# A nanobody against the helical face of a DUF3892 protein

A tryptophan presents its broad indole ring from a helix of the target, a DUF3892 domain-containing protein from Candidatus Saccharibacteria. The same helix carries a phenylalanine, an aspartate and a second tryptophan, with strands and loops completing the site. The binder was a nanobody of 122 residues.

Target sequence: MAVRIRAITKPEGDERYEAISHYWANDVRGILIPLERNWFIDWLDANGTYAFVSEDGDEARCDVKYNGHVRFLQTRADASRANNLLNLPRKRL

Starting nanobody: QVQLVESGGGSVQAGGSLRLSCAASGSSISNYGIGWYRQAPGKQRELVAAIGPNGFALYADFVKGRFTISRDNAKNTVYLQMNSLKPEDTAVYYCKARELSSRRDSRGEDYWGQGTQVTVSS

Structure prediction before any mutation:
């Protein structure tokens, strides 16, 4: 089951994918919850699934990347600008 | 290093409830993501539920609201409350701890308990 990310937590002014510390998704009750990056990536791997961004019925899949320091999710390069993790609403913990 | 011991398994009729416990020692569970997995005979081990360091949880689709994972930091223990049990829930249930370190690839720092048997009869 793919997971829709609806918001992100990151430092203000930092526009890198690897700066995102939490991905926000609905739990089984529909409540938006913060998912810590490393734990969430481990969950996606363990469940054999992926995360995505959606806007107006269009979806963009996120890939797991590693920059030598951290693992992070990155929207695929062929996604529209509107369907990008970095364009999602910000939420504070 | 963390050691995990599962308990609370047993036999129950369909529709019944069980509460599994995963007691941790050697380290605080606050440093780990904790998950429950299950393995039925002849099947691969599959994720059931996982709880993050801040207490938020995700569940496999087959759970369908029947199970609740929780943690008690004071007791260094994670629980799986299993309600509305079905015969297909029959399996050995394992807890797993994974160290929350961004420098680690996913394979090197898993710690598993010994498992506890759950048997659900019609």
């Amino acid at each position: 089951m793919a997971v829709r990310i609806r918001a992100i937590t990151k430092p203000e002014g930092d526009e890198r994918y690897e700066a995102i510390s939490h991905y926000w998704a609905n739990d089984v009750r529909g409540i938006l919850i913060p998912l810590e990056r490393n734990w969430f990536i481990d969950w996606l791997d363990a469940n054999g699934t992926y995360a995505f961004v959606s806007e107006d019925g269009d979806e963009a899949r996120c890939d797991v990347k590693y920059n030598g320091h951290v693992r992070f999710l990155q929207t695929r390069a062929d996604a529209s600008r509107a369907n990008n993790l970095l364009n999602l609403p910000r939420k504070r913990l | 290093q963390v050691q995990l011991v599962e308990s609370g398994g047993g036999s129950v009729q369909a529709g019944g409830s069980l509460r599994l416990s995963c007691a941790a020692s050697g380290s605080s569970i606050s440093n780990y993501g904790i998950g429950w997995y299950r393995q039925a005979p002849g099947k691969q081990r599959e994720l059931v539920a996982a709880i993050g360091p801040n207490g938020f949880a995700l569940y496999a689709d087959f759970v369908k609201g029947r199970f609740t994972i929780s943690r008690d930091n004071a007791k260094n223990t994670v629980y799986l409350q299993m309600n509305s049990l079905k015969p297909e829930d029959t399996a050995v249930y394992y807890c797993k701890a994974r160290e929350l370190s961004s420098r680690r690839d996913s394979r090197g720092e898993d710690y598993w308990g010994q498992g506890t048997q759950v048997t659900v009869s019609s």

Every structure and outcome here reflects a computed view of the interface, and none was measured in a laboratory. Residues are numbered sequentially along each chain, without an antibody numbering scheme.

At the start, the binder's CDR2 and nearby framework covered a largely hydrophobic surface around target W39 and W43, while CDR3 reached target W39, D42 and V70. In each round, a script introduced mutations into the parent, the best design so far.

## Round 1: R98Y+S106T

With R98Y+S106T, the binder's affinity was predicted to fall sharply. In the parent's CDR3, R98 formed a salt bridge with target D42, while S106 only grazed target R71. Tyrosine cannot supply that positive charge, a plausible reason why the variant could not be placed reliably, although this round did not separate the two mutations.

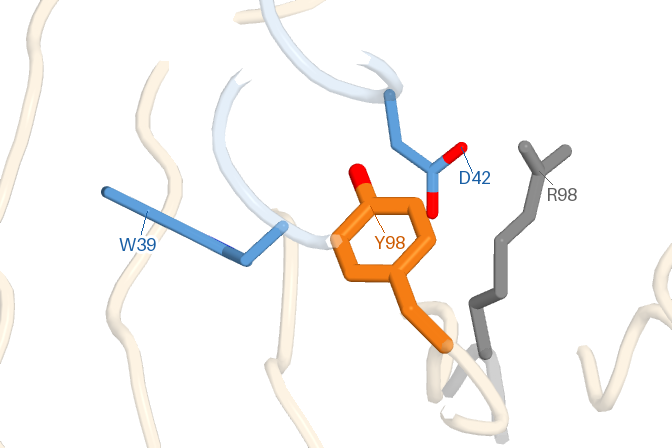
R98Y near target W39 and D42, with the variant laid onto the parent's pose, the old side chain gray, the new one orange and target residues blue. Only one of the repeated predictions is pictured each time, with dashes for its possible hydrogen bonds; the text follows the consensus of the predictions, so the two can differ.

## Round 2: L58R+R98S

L58R+R98S, placed in the parent, shifted predicted binding very unfavorably. L58 of CDR2 had nestled among target L35, W39, F40 and W43. The pair put a charge at this hydrophobic contact and removed the salt bridge to target D42. Either change could explain why no dependable pose emerged.

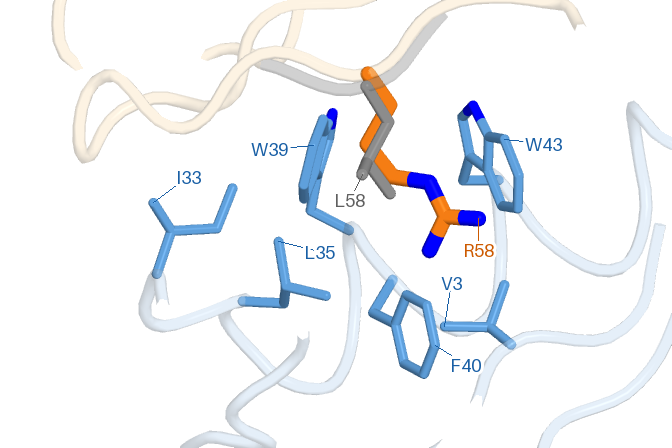
L58R, overlaid on the parent's pose, among target L35, W39, F40 and W43.

## Round 3: L58R+D105G

In the L58R+D105G variant, modelled recognition of the target was poorer than in the parent. The binder shifted: R58 kept target W43 but left L35, W39 and F40 for M1, V3 and a hydrogen bond to the backbone of N26. In CDR3, position 105 traded a faint contact with target Y66 for equally faint ones with D42 and R71.

Binder L47, A50 and F56 gained contacts with target N47, W43 and L35, respectively, while F56 lost target P34 and binder D61 lost target M1. The new contacts apparently did not make up for the leucine's fit, though the glycine may also have contributed.

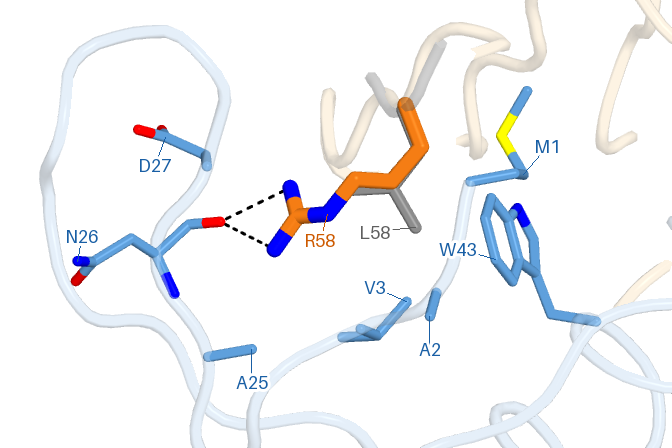
L58R near target M1, V3, N26 and W43, with the parent laid onto the new pose.

## Round 4: R98T+R104E

Judged against the parent, the R98T+R104E variant's predicted hold on the target was far looser. Threonine could not replace the salt bridge to target D42, and glutamate reversed the charge of a CDR3 residue that had just brushed target R71. No reliable complex was found, perhaps because a more negative loop was ill suited to approach the aspartate.

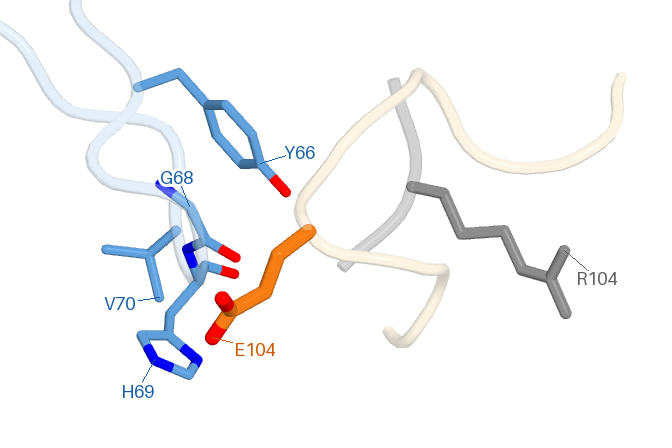
R104E, overlaid on the parent's pose, beside target Y66, H69 and V70.

## Round 5: A50I

The model estimated that A50I greatly diminished binding. The methyl group of A50, in CDR2, had rested against target W39. Isoleucine is also hydrophobic, yet it left the binder without a credible placement, suggesting too little room for a branched side chain.

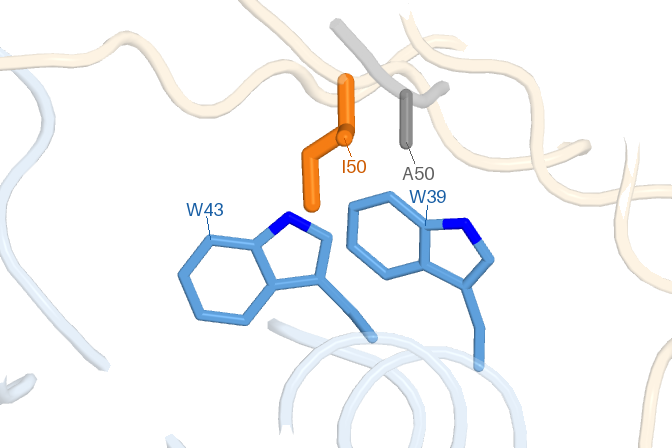
A50I beside target W39 and W43.

## Round 6: R98G+S102R

For a binder carrying R98G+S102R, affinity was expected to drop steeply. Glycine removed the side chain that paired with target D42, and a long arginine replaced the CDR3 serine lying against target V70. The pose became uncertain, so a positive charge elsewhere in the loop seemed no substitute for R98.

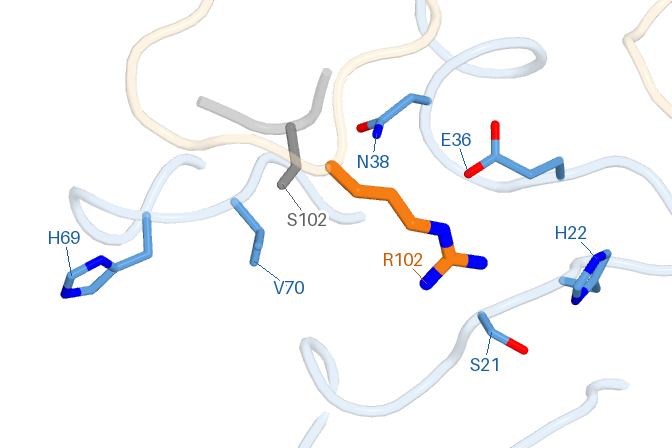
S102R, overlaid on the parent's pose, near target H22, E36, N38 and V70.

## Round 7: Y59N

Introducing Y59N into the parent shifted computed binding unfavorably. Y59 of CDR2 had lightly touched target V28 and W43, and asparagine kept only the marginal contact with W43. Such small differences do not readily explain the result; the ring may also have supported the binder's own structure.

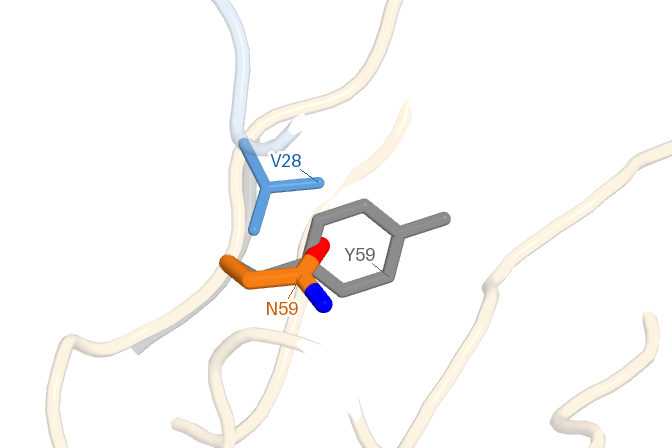
Y59N beside target V28.

## Round 8: A50Y

In the A50Y variant, predicted recognition was much poorer than in the parent. An aromatic ring might in principle stack on target W39, where the alanine had sat, but no convincing arrangement appeared. Together with A50I, this pointed to a size limit at binder position 50.

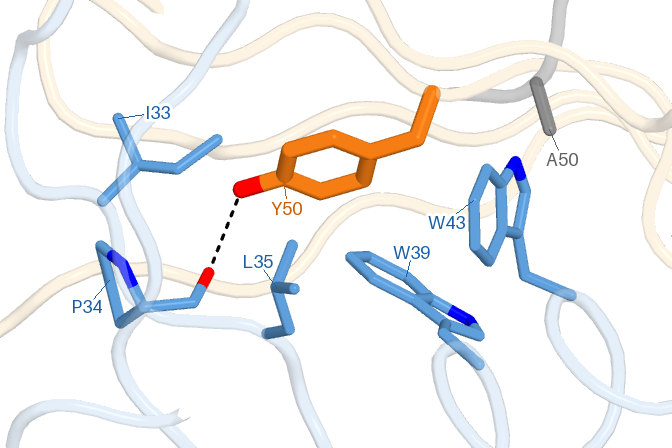
A50Y among target I33, P34, L35, W39 and W43.

## Round 9: R98N+S102D

Compared with the parent, R98N+S102D had a much weaker modelled grip. Neutral asparagine replaced the charged partner of target D42, and an acid replaced the serine next to the nonpolar target V70. Both changes could have contributed to the lack of a settled pose.

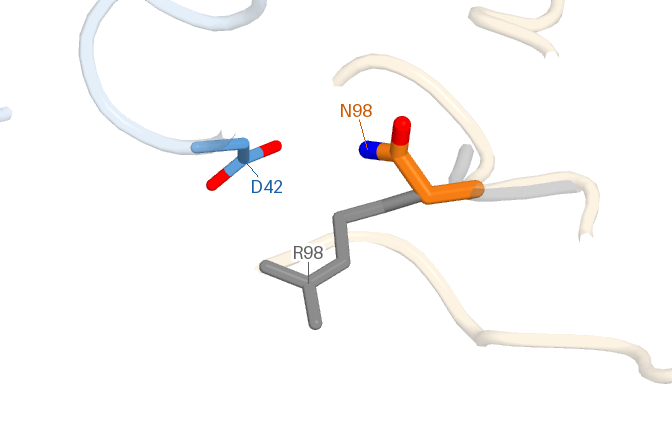
R98N, overlaid on the parent's pose, opposite target D42.

## Round 10: R98Y

By the model's estimate, R98Y alone severely reduced binding. The variant had no trustworthy pose, showing that the loss in round 1 did not require S106T. Although binder R98 lay near the like charge of target R71, its salt bridge with target D42 apparently outweighed any repulsion.

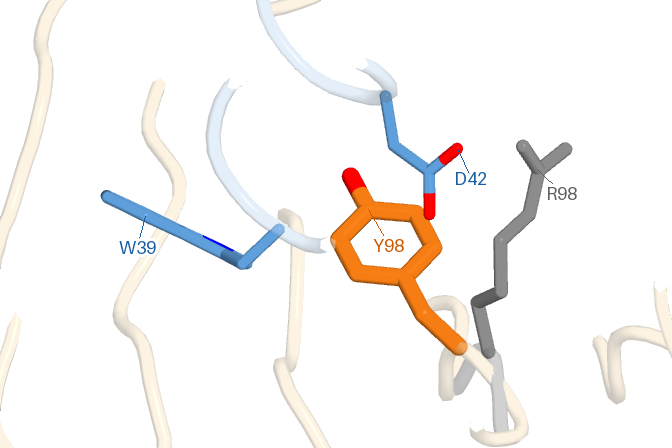
R98Y, overlaid on the parent's pose, beside target W39 and D42.

## Round 11: L100Y+S102R

With L100Y+S102R, the binder's affinity was predicted to rise. L100 of CDR3 had leaned on target W39. Tyrosine kept that contact, extended to target N38 and D42, and formed a hydrogen bond with D42. Binder position 102 lost its contact with target V70 and found no steady partner.

Tyrosine's ring and hydroxyl suit a surface where an indole adjoins a carboxylate. That makes it the likelier source of the gain, but neither mutation was tested alone. This variant became the parent.

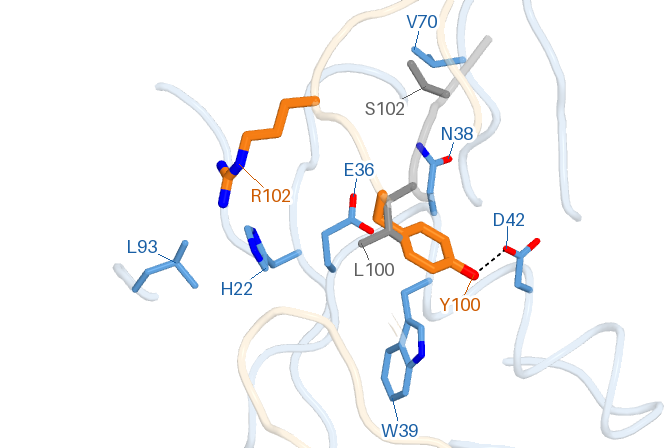
L100Y+S102R with target N38, W39, D42 and V70.

## Round 12: F56M

F56M, placed in the new parent, moved predicted binding strongly for the worse. F56 of CDR2 had lain across target I33 and P34, on a strand. Methionine kept the hydrophobic character but gave no reliable pose, suggesting that this patch favored a flat, rigid ring over a flexible chain.

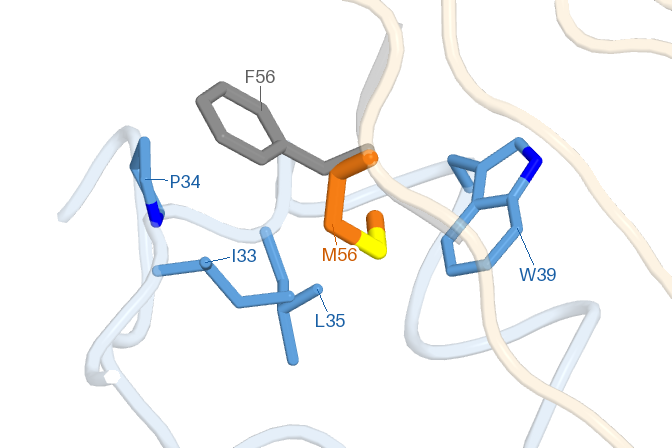
F56M beside target I33, P34, L35 and W39.

## Round 13: R98Y

When R98Y was made in this parent, computed recognition was again far poorer. Binder R98 had still formed its salt bridge with target D42, and without it the complex was ill defined. The neutral hydrogen bond offered by binder Y100 apparently could not stand in for the charge pair.

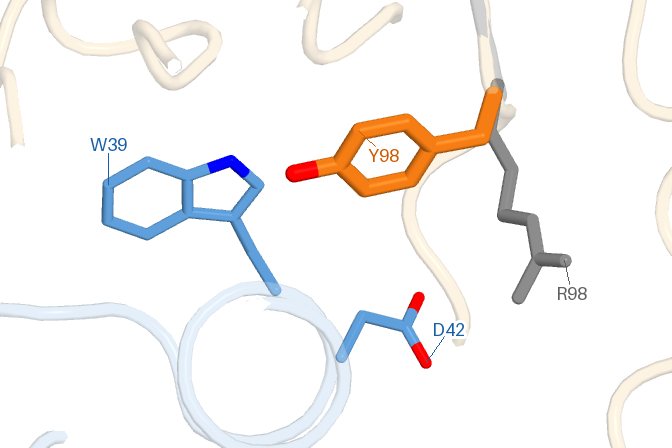
R98Y near target W39 and D42, with the variant laid onto the parent's pose.

## Round 14: I51A+Y100L

Set against the parent, the I51A+Y100L variant's expected hold was much looser. Restoring leucine removed the ring and hydroxyl that had reached target N38 and D42. I51 of CDR2 had only skimmed target W39, but shortening it may have disturbed the nanobody's own core. No clear pose emerged, and the loss could not be assigned to either mutation alone.

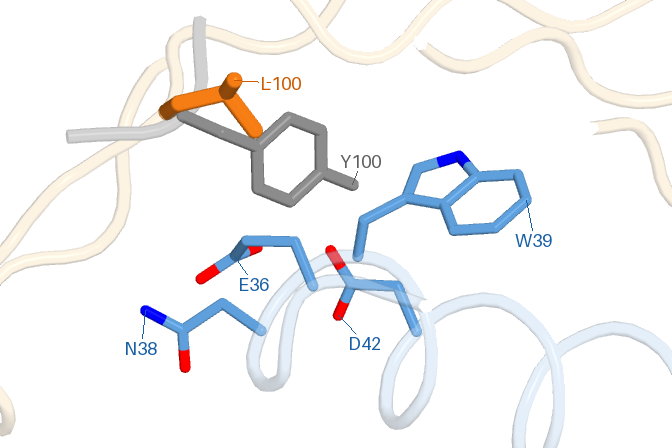
Y100L, overlaid on the parent's pose, near target E36, N38, W39 and D42.

## Round 15: G52S

The model estimated that G52S boosted binding. Glycine in CDR2 had scarcely reached target W39, whereas serine sat against it, probably filling a small gap. Elsewhere, framework L47 gained contact with target N47, the backbone of binder R104 formed a hydrogen bond with target N38, and binder R98 no longer lay close to target R71. These adjustments may have shared in the benefit. The variant became the parent.

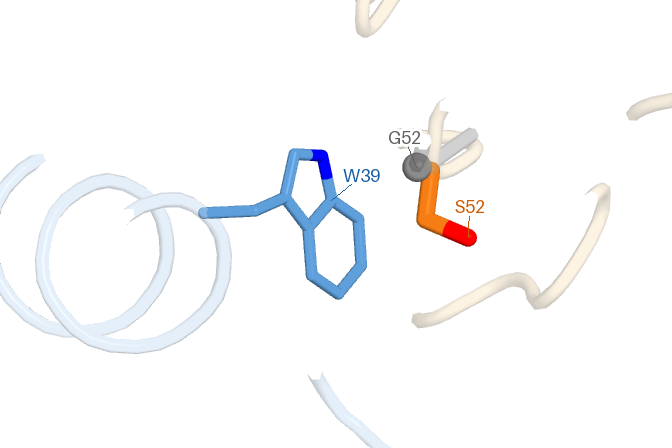
G52S beside target W39.

## Round 16: Y59R

With Y59R in the binder, affinity was predicted to fall a long way. In this parent, Y59 of CDR2 rested against target V28, and the arginine variant could not be positioned with confidence. As with asparagine earlier, a more polar side chain seemed a poor replacement for the ring, whether in meeting the valine or in supporting CDR2.

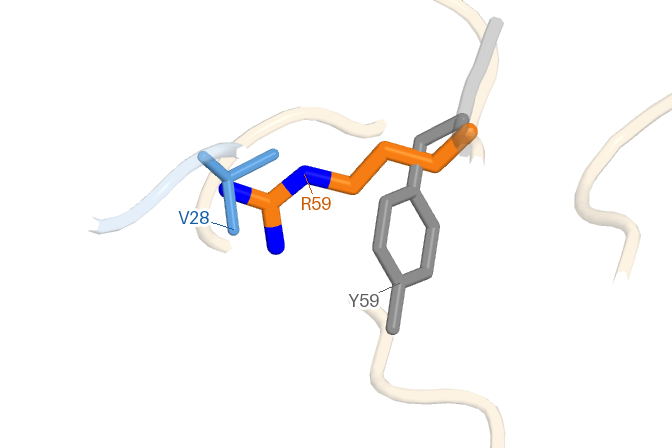
Y59R, overlaid on the parent's pose, beside target V28.

## The resulting design

The best design was the round 15 variant, carrying G52S+L100Y+S102R. Its predicted binding was far better than that of the starting nanobody, and its interface was modelled with confidence.

Final nanobody: QVQLVESGGGSVQAGGSLRLSCAASGSSISNYGIGWYRQAPGKQRELVAAISPNGFALYADFVKGRFTISRDNAKNTVYLQMNSLKPEDTAVYYCKAREYSRRRDSRGEDYWGQGTQVTVSS

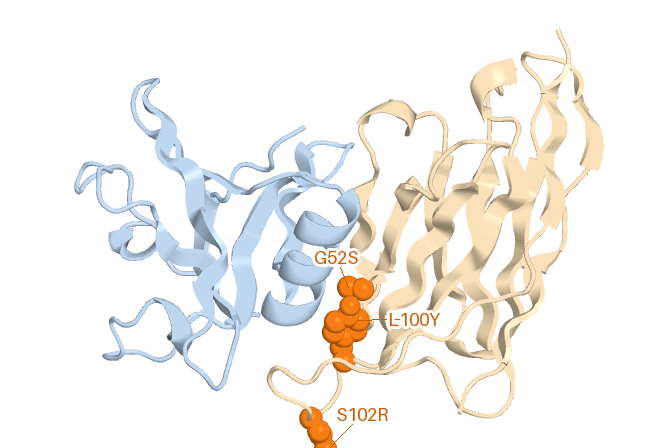
The whole final complex, with the target pale blue, the binder pale orange and the side chains that differ from the start as orange spheres.

## What this target wants from a binder

The predictions favored surrounding target W39 with side chains of well-matched size: alanine at binder position 50, serine at 52, proline at 53 and tyrosine at 100. A small addition helped at 52, whereas both larger residues tried at 50 were strongly disfavored.

At target D42, they favored a salt bridge from binder R98, joined by a hydrogen bond from Y100. Every variant lacking R98 fared far worse, although only the tyrosine replacement was tested alone. Binder R102 was carried along without evidence of a benefit of its own.

Across the hydrophobic surface, the favored binder had an aromatic ring at 56 for target I33 and P34, leucine at 58 for target L35, W39, F40 and W43, and tyrosine at 59 beside target V28. The predictions argued against bulk at binder position 50, a flexible chain at 56, strongly polar replacements at 59, loss of the positive charge at 98 and, less certainly, a charge at 58.